The target is an ATP-binding protein from Actinomycetes, possibly a single domain of it.

Target sequence: MEVKIGVQHAPREIVLESGQTAEEVEQSVADALAGKAQLLSLTDDKGRKVLVPADRIAYVEIGEPTTRRVGFGAL

Starting nanobody, numbered sequentially along the chain: QVQLVESGGGLVQTGDSLRLSCAASGRTSSIIVMGWFRQAPGKERELVAAITWSSGSTYYADFAKGRFTISRDNAKNMLYLRMSSLKPEDTAVYYCAAVARYLRGYRIEPYDYWGQGTQVTVSS

Predicted starting complex, target first:
């Protein structure tokens, strides 16, 4: 599952292939944004960690295994 | 796609308690975090407390620990902040805010949804 992370003040987004479920990634993002964790920590499919300071997250886009499932009024 | 409405603000005295409420409507199943922020005149907006929506795990800013309690009612889509032992320093506009998934994908942006704010004024 592909995960994209926009980082404030970074010129390029981080892209990783995650072995985690969408729910696991979402929970990690929720914990970081709620203030429970100082870092968003995600693990790619090779076991490598990607760490992003919680206060630097601009967005997280989870999963694109299905292309263009956008229904109506893409936002 | 998520609308938030605060209520419960008002004028109180030092030492009083007050409960703020926030009603969420729209696509509430997409909410993953809710939080309370406050902004006093001339200061930057600051996080007061947050709760992860599904798990109910909470976080509090240092000034809120021991005095404020965040809670939610998932069935009613309500967020609450019980404030006790209020001080004049707590005078601010209090905002309800939410982090939600976008409908057309799993895109998450920090606190995209905000209420109008409710004034809390604590007199000496």
């Amino acid at each position: 599952m592909e995960v994209k992370i926009g980082v404030q003040h970074a010129p390029r987004e981080i892209v990783l292939e995650s072995g985690q479920t969408a729910e696991e990634v979402e929970q990690s993002v929720a914990d970081a944004l709620a203030g429970k964790a100082q870092l968003l920590s995600l693990t790619d499919d090779k076991g490598r960690k990607v760490l992003v300071p919680a206060d630097r997250i601009a967005y997280v886009e989870i999963g694109e295994p299905t292309t263009r499932r956008v229904g109506f009024g893409a936002l | 796609q998520v609308q938030l409405v605060e209520s419960g603000g008002g004028l109180v005295q030092t030492g009083d308690s007050l409960r703020l409420s926030c009603a969420a409507s729209g696509r509430t199943s997409s909410i993953i975090v809710m939080g309370w922020f406050r902004q006093a005149p001339g200061k930057e907006r600051e996080l007061v407390a947050a709760i992860t929506w599904s798990s109910g795990s909470t976080y509090y800013a240092d000034f809120a620990k021991g005095r404020f309690t965040i809670s939610r009612d998932n069935a009613k889509n309500m967020l609450y902040l019980r404030m006790s032992s209020l001080k004049p320093e707590d005078t601010a506009v209090y905002y309800c805010a939410a982090v939600a998934r976008y409908l057309r994908g799993y895109r998450i942006e920090p606190y995209d949804y905000w209420g109008q704010g409710t004034q809390v004024t604590v007199s000496s």

All structures and binding effects here were computed, not observed in an experiment.

## Design 1: T52V

Thr52, in the nanobody's CDR2, rested against Ala30 on a helix of the target. With T52V, the nanobody was predicted to bind more tightly than the starting sequence, and it became the reference for the next comparison.

Val52 touched the same alanine. Valine has nearly the shape of threonine, with a methyl in place of the hydroxyl, so the gain probably came from giving a nonpolar patch a fully nonpolar partner.

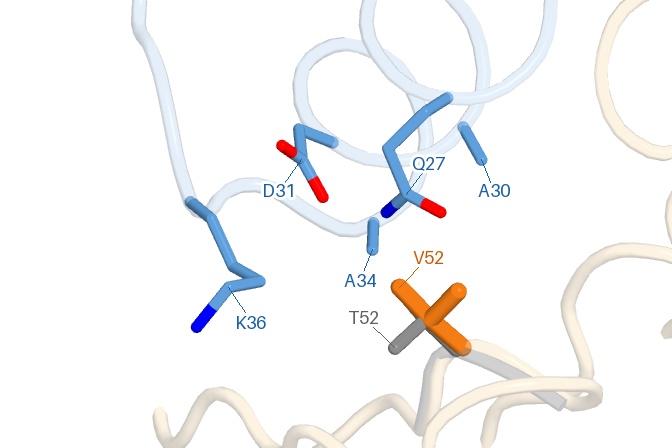
T52V near the target's Ala30, Asp31 and Ala34, with the old side chain in gray, the new one in orange and target residues in blue. Throughout, dashed lines are the polar contacts of just the one model drawn; the text counts only contacts that most of the models share.

## Design 2: S55D/Y106R/Y111W

Ser55 in CDR2 had no lasting contact with the target. In CDR3, Tyr106 touched the target's Ala22 and Ile62, sharing a backbone hydrogen bond with the latter, while Tyr111 lay against the target's Leu33 and hydrogen-bonded to its backbone. Per the model, S55D/Y106R/Y111W probably enhanced recognition, and all three changes entered the reference.

Asp55 and the neighboring Ser54 both gained hydrogen bonds to the target's Gln27. Arg106 kept the Ile62 contacts but left Ala22, and Trp111 interacted with Leu33 as the tyrosine had. The new bonds are a plausible source of the gain, though no single change can be credited.

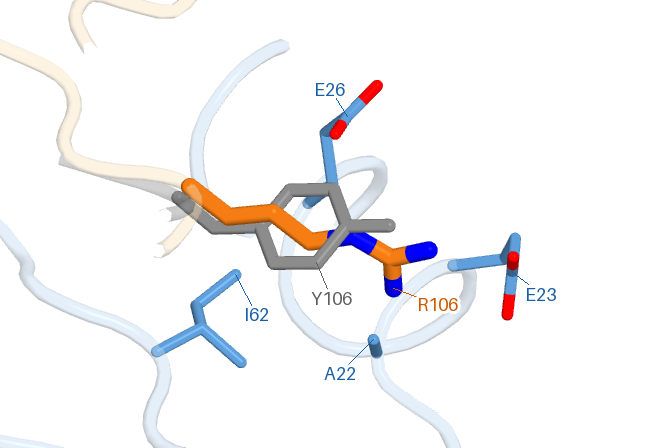
Y106R beside the target's Ala22, Glu23, Glu26 and Ile62.

## Design 3: Y59F

The nanobody's Tyr59, in CDR2, covered the target's Ala34, Gly35 and Lys36, where the helix runs into a loop. Benchmarked against the reference, Y59F came out about equal in predicted binding and was not kept.

Phe59 covered the same residues, suggesting that the hydroxyl added little. Elsewhere, the nanobody's Asp55 came near the like-charged Asp31 of the target, and Trp111 lost its packing against the target's Leu33, with no clear net cost.

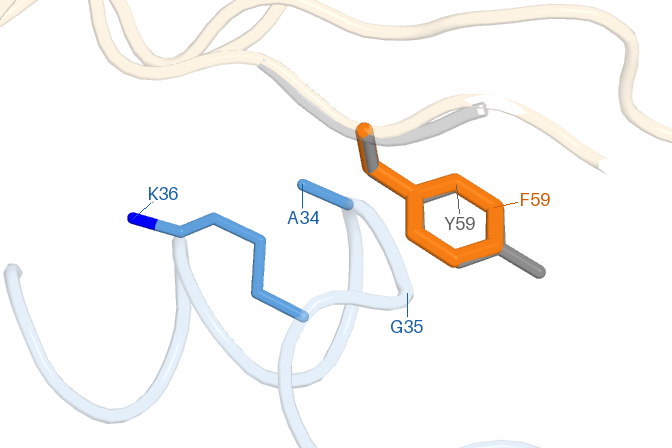
Y59F next to the target's Ala34, Gly35 and Lys36.

## Design 4: P110Q

Pro110 in CDR3 nestled among the target's Leu33, Ile57 and Ala58, between the helix and the start of a strand. P110Q gave a looser predicted binder than the reference and was dropped.

Gln110 retained those neighbors and added hydrogen bonds to the target's Gln8 and the backbones of Ile57 and Ala58, so lost contacts do not explain the result. Proline's rigid ring may have held the loop in a useful shape, and a polar side chain pays to shed its water in such a nonpolar spot.

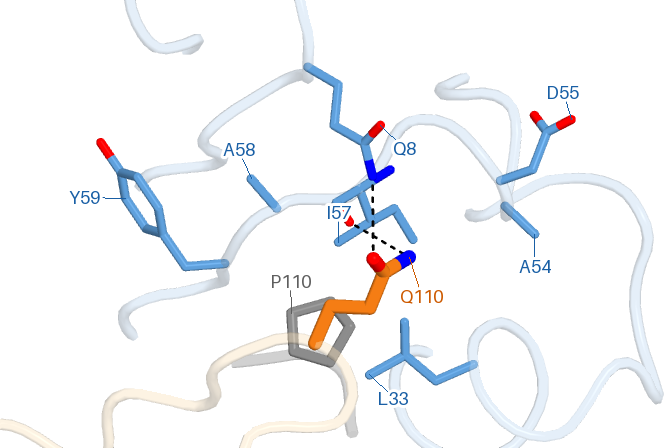
P110Q among the target's Gln8, Leu33, Ile57 and Ala58.

## Design 5: G105S

Gly105 in CDR3 only grazed Glu61 and Ile62 on the target's strand. According to the model, G105S probably left recognition intact, and the reference stayed as it was.

Ser105 settled against Glu61. There seemed to be room for a small side chain, but little to gain from this one.

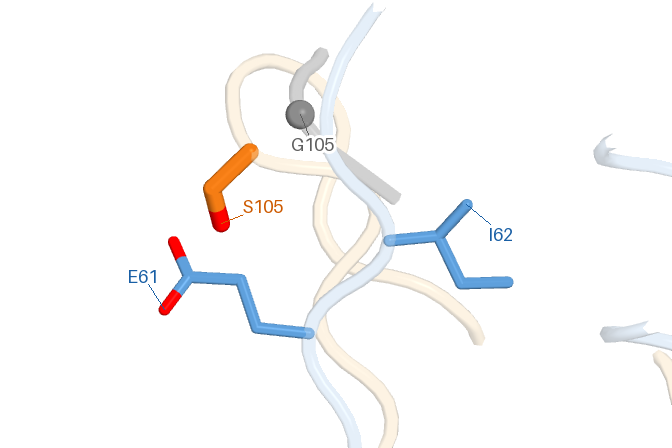
G105S beside the target's Glu61 and Ile62.

## Design 6: R106N

The nanobody's Arg106 leaned on the target's Ile62 and shared a backbone hydrogen bond with it. Set against the reference, R106N was about level in predicted binding and was not adopted.

Asn106 preserved both interactions. A bond between backbones needs no particular side chain, which may be why arginine's length and charge were dispensable.

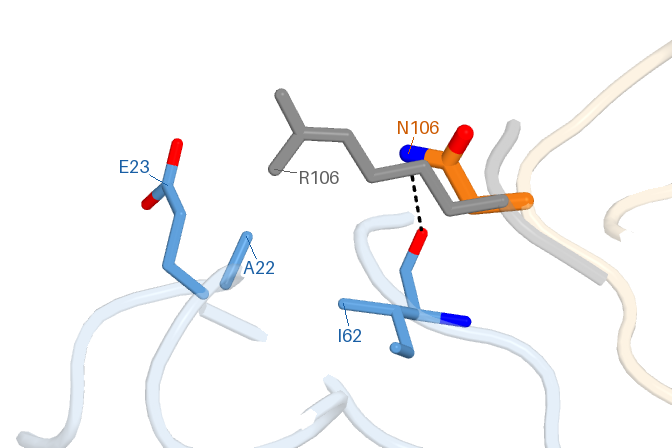
R106N near the target's Ala22, Glu23 and Ile62.

## Design 7: R107F

Arg107 in CDR3 lay across the target's Tyr59 and Glu61, forming a salt bridge with the glutamate. The R107F nanobody was predicted to bind about as tightly as the reference, which kept its arginine.

Phe107 lay on both residues without the salt bridge. Surface ion pairs often contribute little because water competes for the charges, and the aromatic ring may have made up any difference.

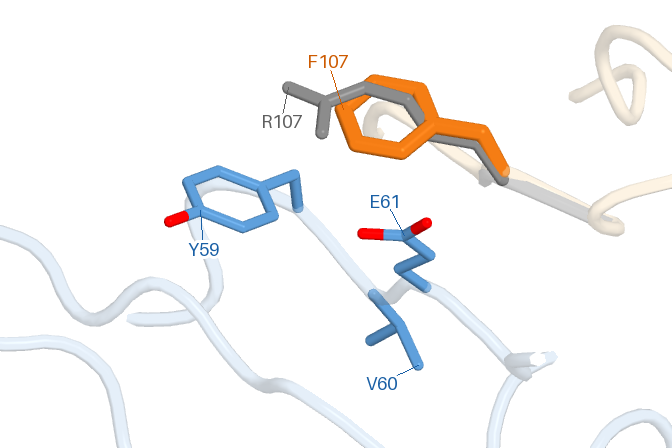
R107F over the target's Tyr59, Val60 and Glu61.

## Design 8: P110R

This change again replaced the nanobody's Pro110, seated against the target's Leu33, Ile57 and Ala58. In the model, P110R probably impaired recognition, and it was discarded.

Arg110 touched the target's Leu33 and Asp55 and hydrogen-bonded to the backbones of its Ala54, Ile57 and Ala58, but no longer packed against the last two. As with glutamine, extra hydrogen bonds did not compensate for losing proline, pointing again to a preference for a compact, rigid, nonpolar residue.

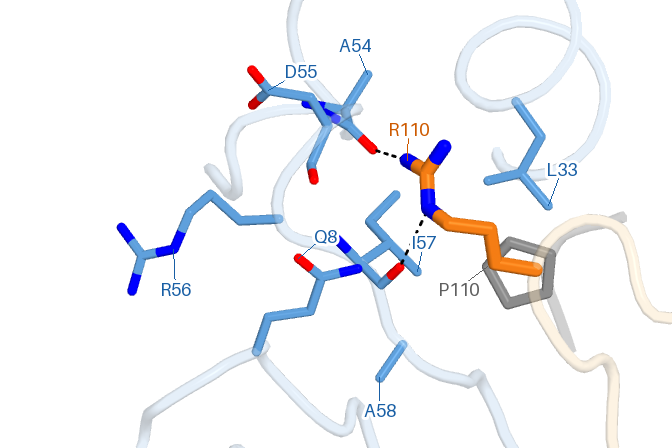
P110R among the target's Leu33, Ala54, Asp55, Ile57 and Ala58.

## Design 9: Y59K/R104Q/R106G

The nanobody's Tyr59 covered the target's Ala34 through Lys36, Arg104 had no persistent partner, and Arg106 held the target's Ile62 by packing and a backbone bond. Compared with the reference, Y59K/R104Q/R106G placed about the same for predicted binding, so none of it was carried forward.

Lys59 touched only the target's Gly35, Gln104 remained free, and Gly106 kept just the backbone bond. The nanobody's Ile32 gained contact with the target's Ala30, while Trp111 stopped packing on Leu33. The three replaced side chains appeared nonessential, although opposing effects could have canceled.

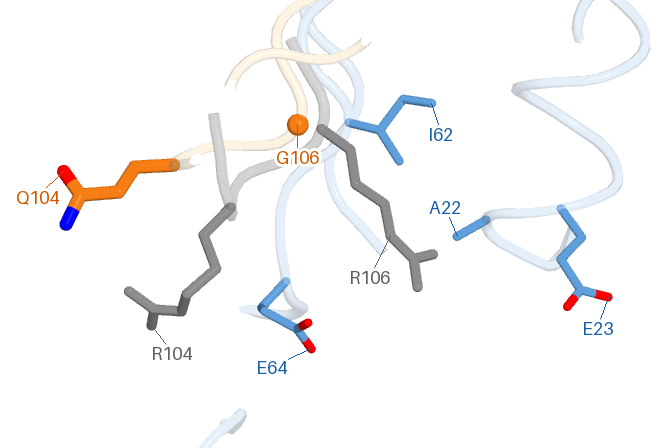
R106G and R104Q near the target's Ala22, Glu23, Ile62 and Glu64.

## Design 10: S54G/S57K/Y59F

In CDR2, Ser54 hydrogen-bonded to the target's Gln27, Ser57 touched and hydrogen-bonded to its Lys36, and Tyr59 covered the end of its helix. S54G/S57K/Y59F was computed to bind more loosely than the reference and was set aside.

Gly54 lost the Gln27 bond, and Lys57 traded a hydrogen bond for a positive charge close to Lys36. Phe59 kept the tyrosine's contacts. Since Y59F alone had made little difference, the serine changes are the likelier cause, though their shares cannot be separated.

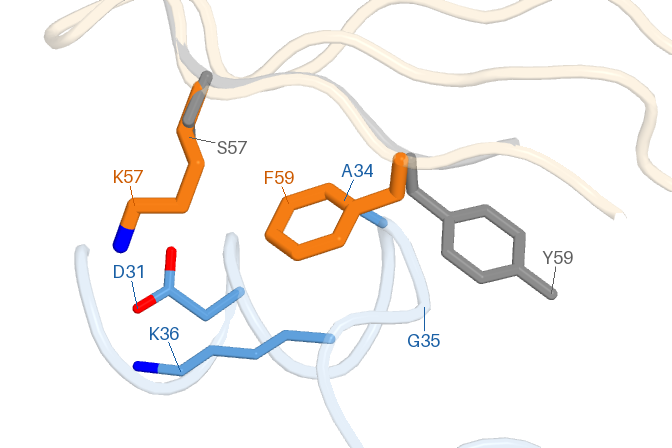
Y59F and S57K near the target's Asp31, Ala34, Gly35 and Lys36.

## Design 11: I32K/G105L/W111M

Ile32 in CDR1 rested on the target's Glu26, Gly105 brushed its Glu61 and Ile62, and Trp111 lay against its Leu33 with a hydrogen bond to that residue's backbone. By the model's estimate, I32K/G105L/W111M probably impaired recognition severely, and the reference stood.

The nanobody could not be placed reliably on the target, so there were no new contacts to interpret. Methionine lacks tryptophan's side-chain hydrogen-bond donor, leucine might crowd a spot that had accepted serine, and lysine puts a charge where a nonpolar group had been. Any of these could have contributed.

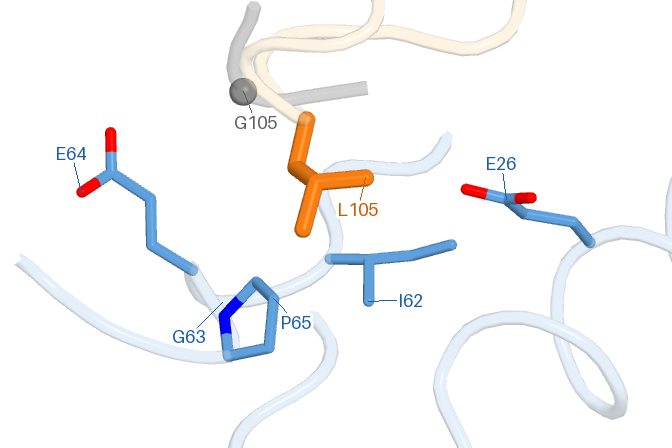
G105L with the target's Glu26, Ile62, Gly63, Glu64 and Pro65.

## Design 12: R107H

The nanobody's Arg107 spanned the target's Tyr59 and Glu61 and paired with the latter's charge. Benchmarked against the reference, R107H was roughly even in predicted binding and was not retained.

His107 touched only the tyrosine. Together with the phenylalanine result, this suggested that the salt bridge was optional, at least while the side chain still lay on the target's Tyr59.

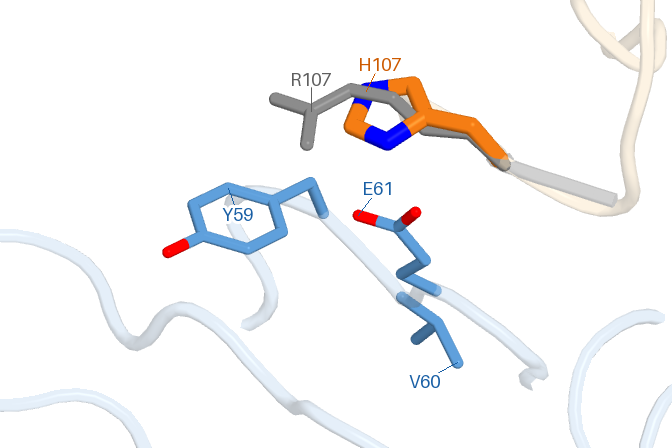
R107H beside the target's Tyr59, Val60 and Glu61.

## Design 13: R101N/Y102L/L103G

Arg101 in CDR3 lay against the target's Glu26 and formed a salt bridge with it, while Tyr102 and Leu103 had no regular target contacts. R101N/Y102L/L103G produced a tighter predicted binder and became the new reference.

Asn101 hydrogen-bonded to Glu26, and Leu102 and Gly103 stayed clear of the target. The backbone bond to the target's Ile62 passed from the nanobody's Arg106 to Gly105, Arg107 lost its salt bridge, and Ile32 gained contact with the target's Ala30. The nanobody's Asp55 also drew near the target's Asp31. Smaller side chains and a flexible glycine may have let CDR3 settle more comfortably, but the changes were not tested separately.

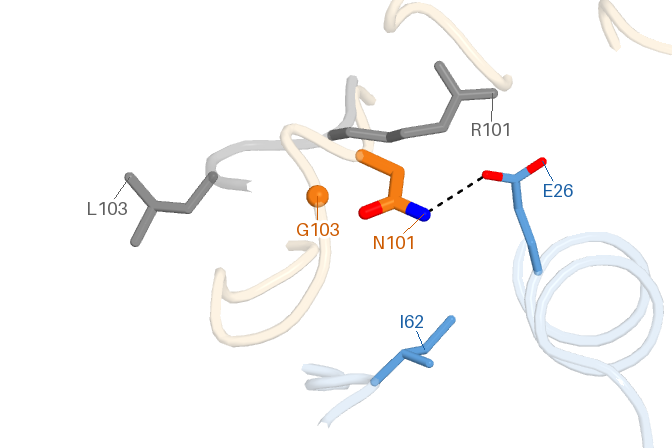
R101N and L103G near the target's Glu26 and Ile62.

## Design 14: V52T/N101R/E109A

The nanobody's Val52 sat on the target's Ala30, Asn101 hydrogen-bonded to its Glu26, and Glu109 just skimmed its Ala58 and Tyr59. Per the model, V52T/N101R/E109A probably weakened recognition a great deal, and it was rejected.

Thr52 made only glancing contacts, as did Ala109, and the nanobody's Asp55 lost its bond to the target's Gln27. The backbone bond to the target's Ile62 returned to Arg106. Arg101 and Arg107 regained their salt bridges, which evidently were not enough. A looser CDR2 grip on the helix would fit the first design's result, but the other two changes may share the blame.

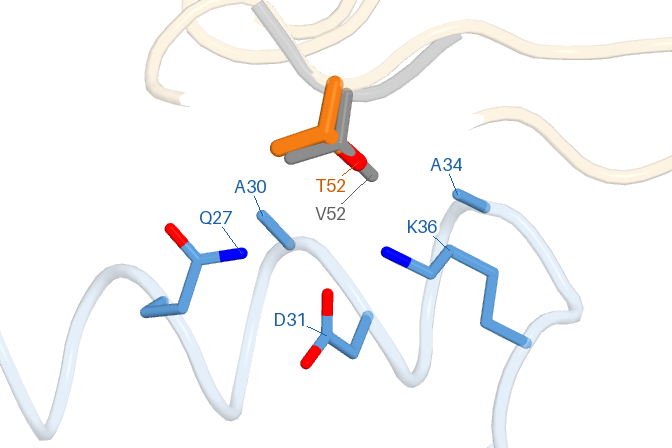
V52T near the target's Gln27, Ala30, Asp31 and Ala34.

## Design 15: V52Y/D55Y/R107I

Val52 rested on the target's Ala30, the nanobody's Asp55 hydrogen-bonded to the target's Gln27 close to Asp31, and Arg107 lay on the target's Tyr59. Against the reference, V52Y/D55Y/R107I fell far behind in predicted binding and was not kept.

Tyr52 spread over Gln27, Ala30 and Asp31 and hydrogen-bonded to the aspartate, Tyr55 touched Gln27 without bonding to it, and Ile107 sat on the target's Glu61 instead of Tyr59. Meanwhile, the nanobody's Ile32, Val33 and Ser54 lost contacts with the target's Ala30, Ala34 and Gln27, respectively. Two bulky rings may have propped the nanobody away from the helix, though R107I could also have mattered.

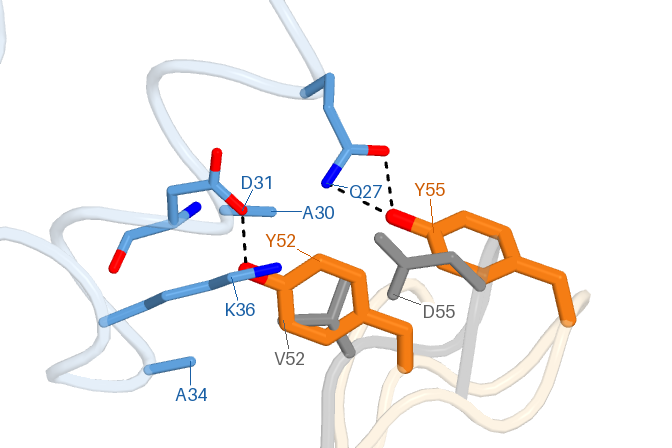
V52Y and D55Y against the target's Gln27, Ala30, Asp31 and Ala34.

## Design 16: R107D

In the reference, the nanobody's Arg107 lay on the target's Tyr59 without a salt bridge. R107D yielded a much looser predicted binder and was dropped.

Asp107 left the tyrosine and sat against the target's Glu61, with hydrogen bonds to the backbones of Val60 and Ile62. A negative charge beside the glutamate, plus the lost tyrosine contact, is the likely explanation. Phenylalanine and histidine, tolerated in the previous reference, had avoided both problems.

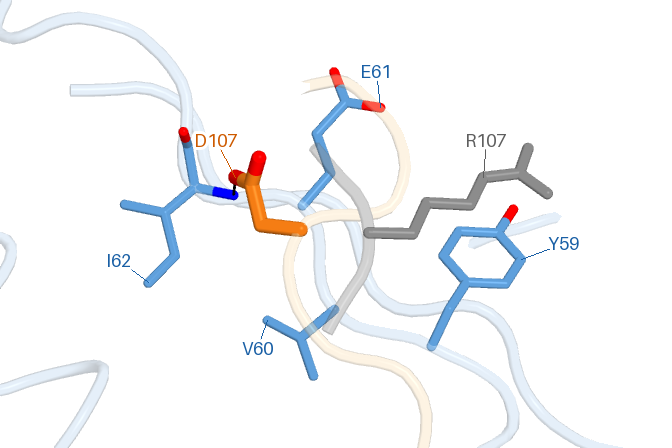
R107D beside the target's Tyr59, Val60, Glu61 and Ile62.

## What this target wants

The best nanobody was design 13, carrying T52V/S55D/R101N/Y102L/L103G/Y106R/Y111W, and it was predicted to bind far better than the start, with a confidently modelled interface.

Final sequence: QVQLVESGGGLVQTGDSLRLSCAASGRTSSIIVMGWFRQAPGKERELVAAIVWSDGSTYYADFAKGRFTISRDNAKNMLYLRMSSLKPEDTAVYYCAAVANLGRGRRIEPWDYWGQGTQVTVSS

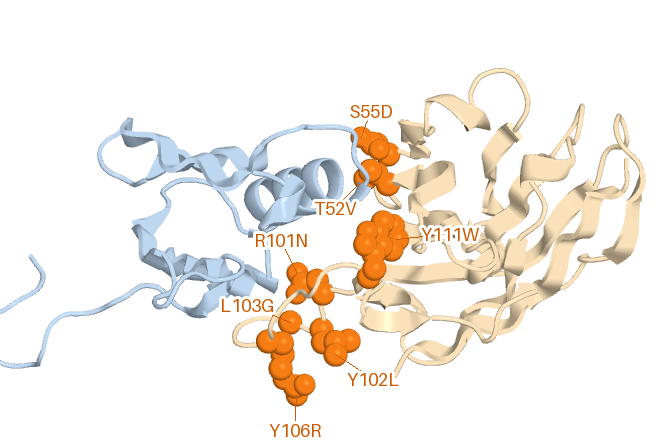
The whole final complex, with the target in pale blue, the nanobody in pale orange and the side chains that differ from the start as orange spheres.

On the target's helix, the predictions favor close nonpolar cover of Ala30, Leu33 and Ala34, supplied by the nanobody's Ile32, Val33, Ala50, Val52 and Val99. Valine was preferred to threonine at position 52. Around that patch they favor short polar side chains on the nanobody: Ser54 and Asp55 for the target's Gln27, Ser57 for its Lys36 and Asn101 for its Glu26, although those were only changed in combinations. At nanobody position 111, both tyrosine and tryptophan could hydrogen-bond to the backbone of the target's Leu33.

Along the target's strand, the predictions favor backbone pairing, from the nanobody's Gly105 to Ile62 and from Ile108 to Val60, with Pro110 tucked against the target's Leu33, Ile57 and Ala58. Nanobody position 107 suits an arginine or aromatic ring lying on the target's Tyr59, while positions 59 and 106 appear forgiving.

The predictions argue against replacing Pro110 with a long polar residue or placing an acid beside the target's Glu61. Less certainly, they also disfavor a lysine facing its Lys36 and bulky rings at nanobody positions 52 and 55. Extra hydrogen bonds and salt bridges were no guarantee of better predicted binding, and a close fit seemed to count for more.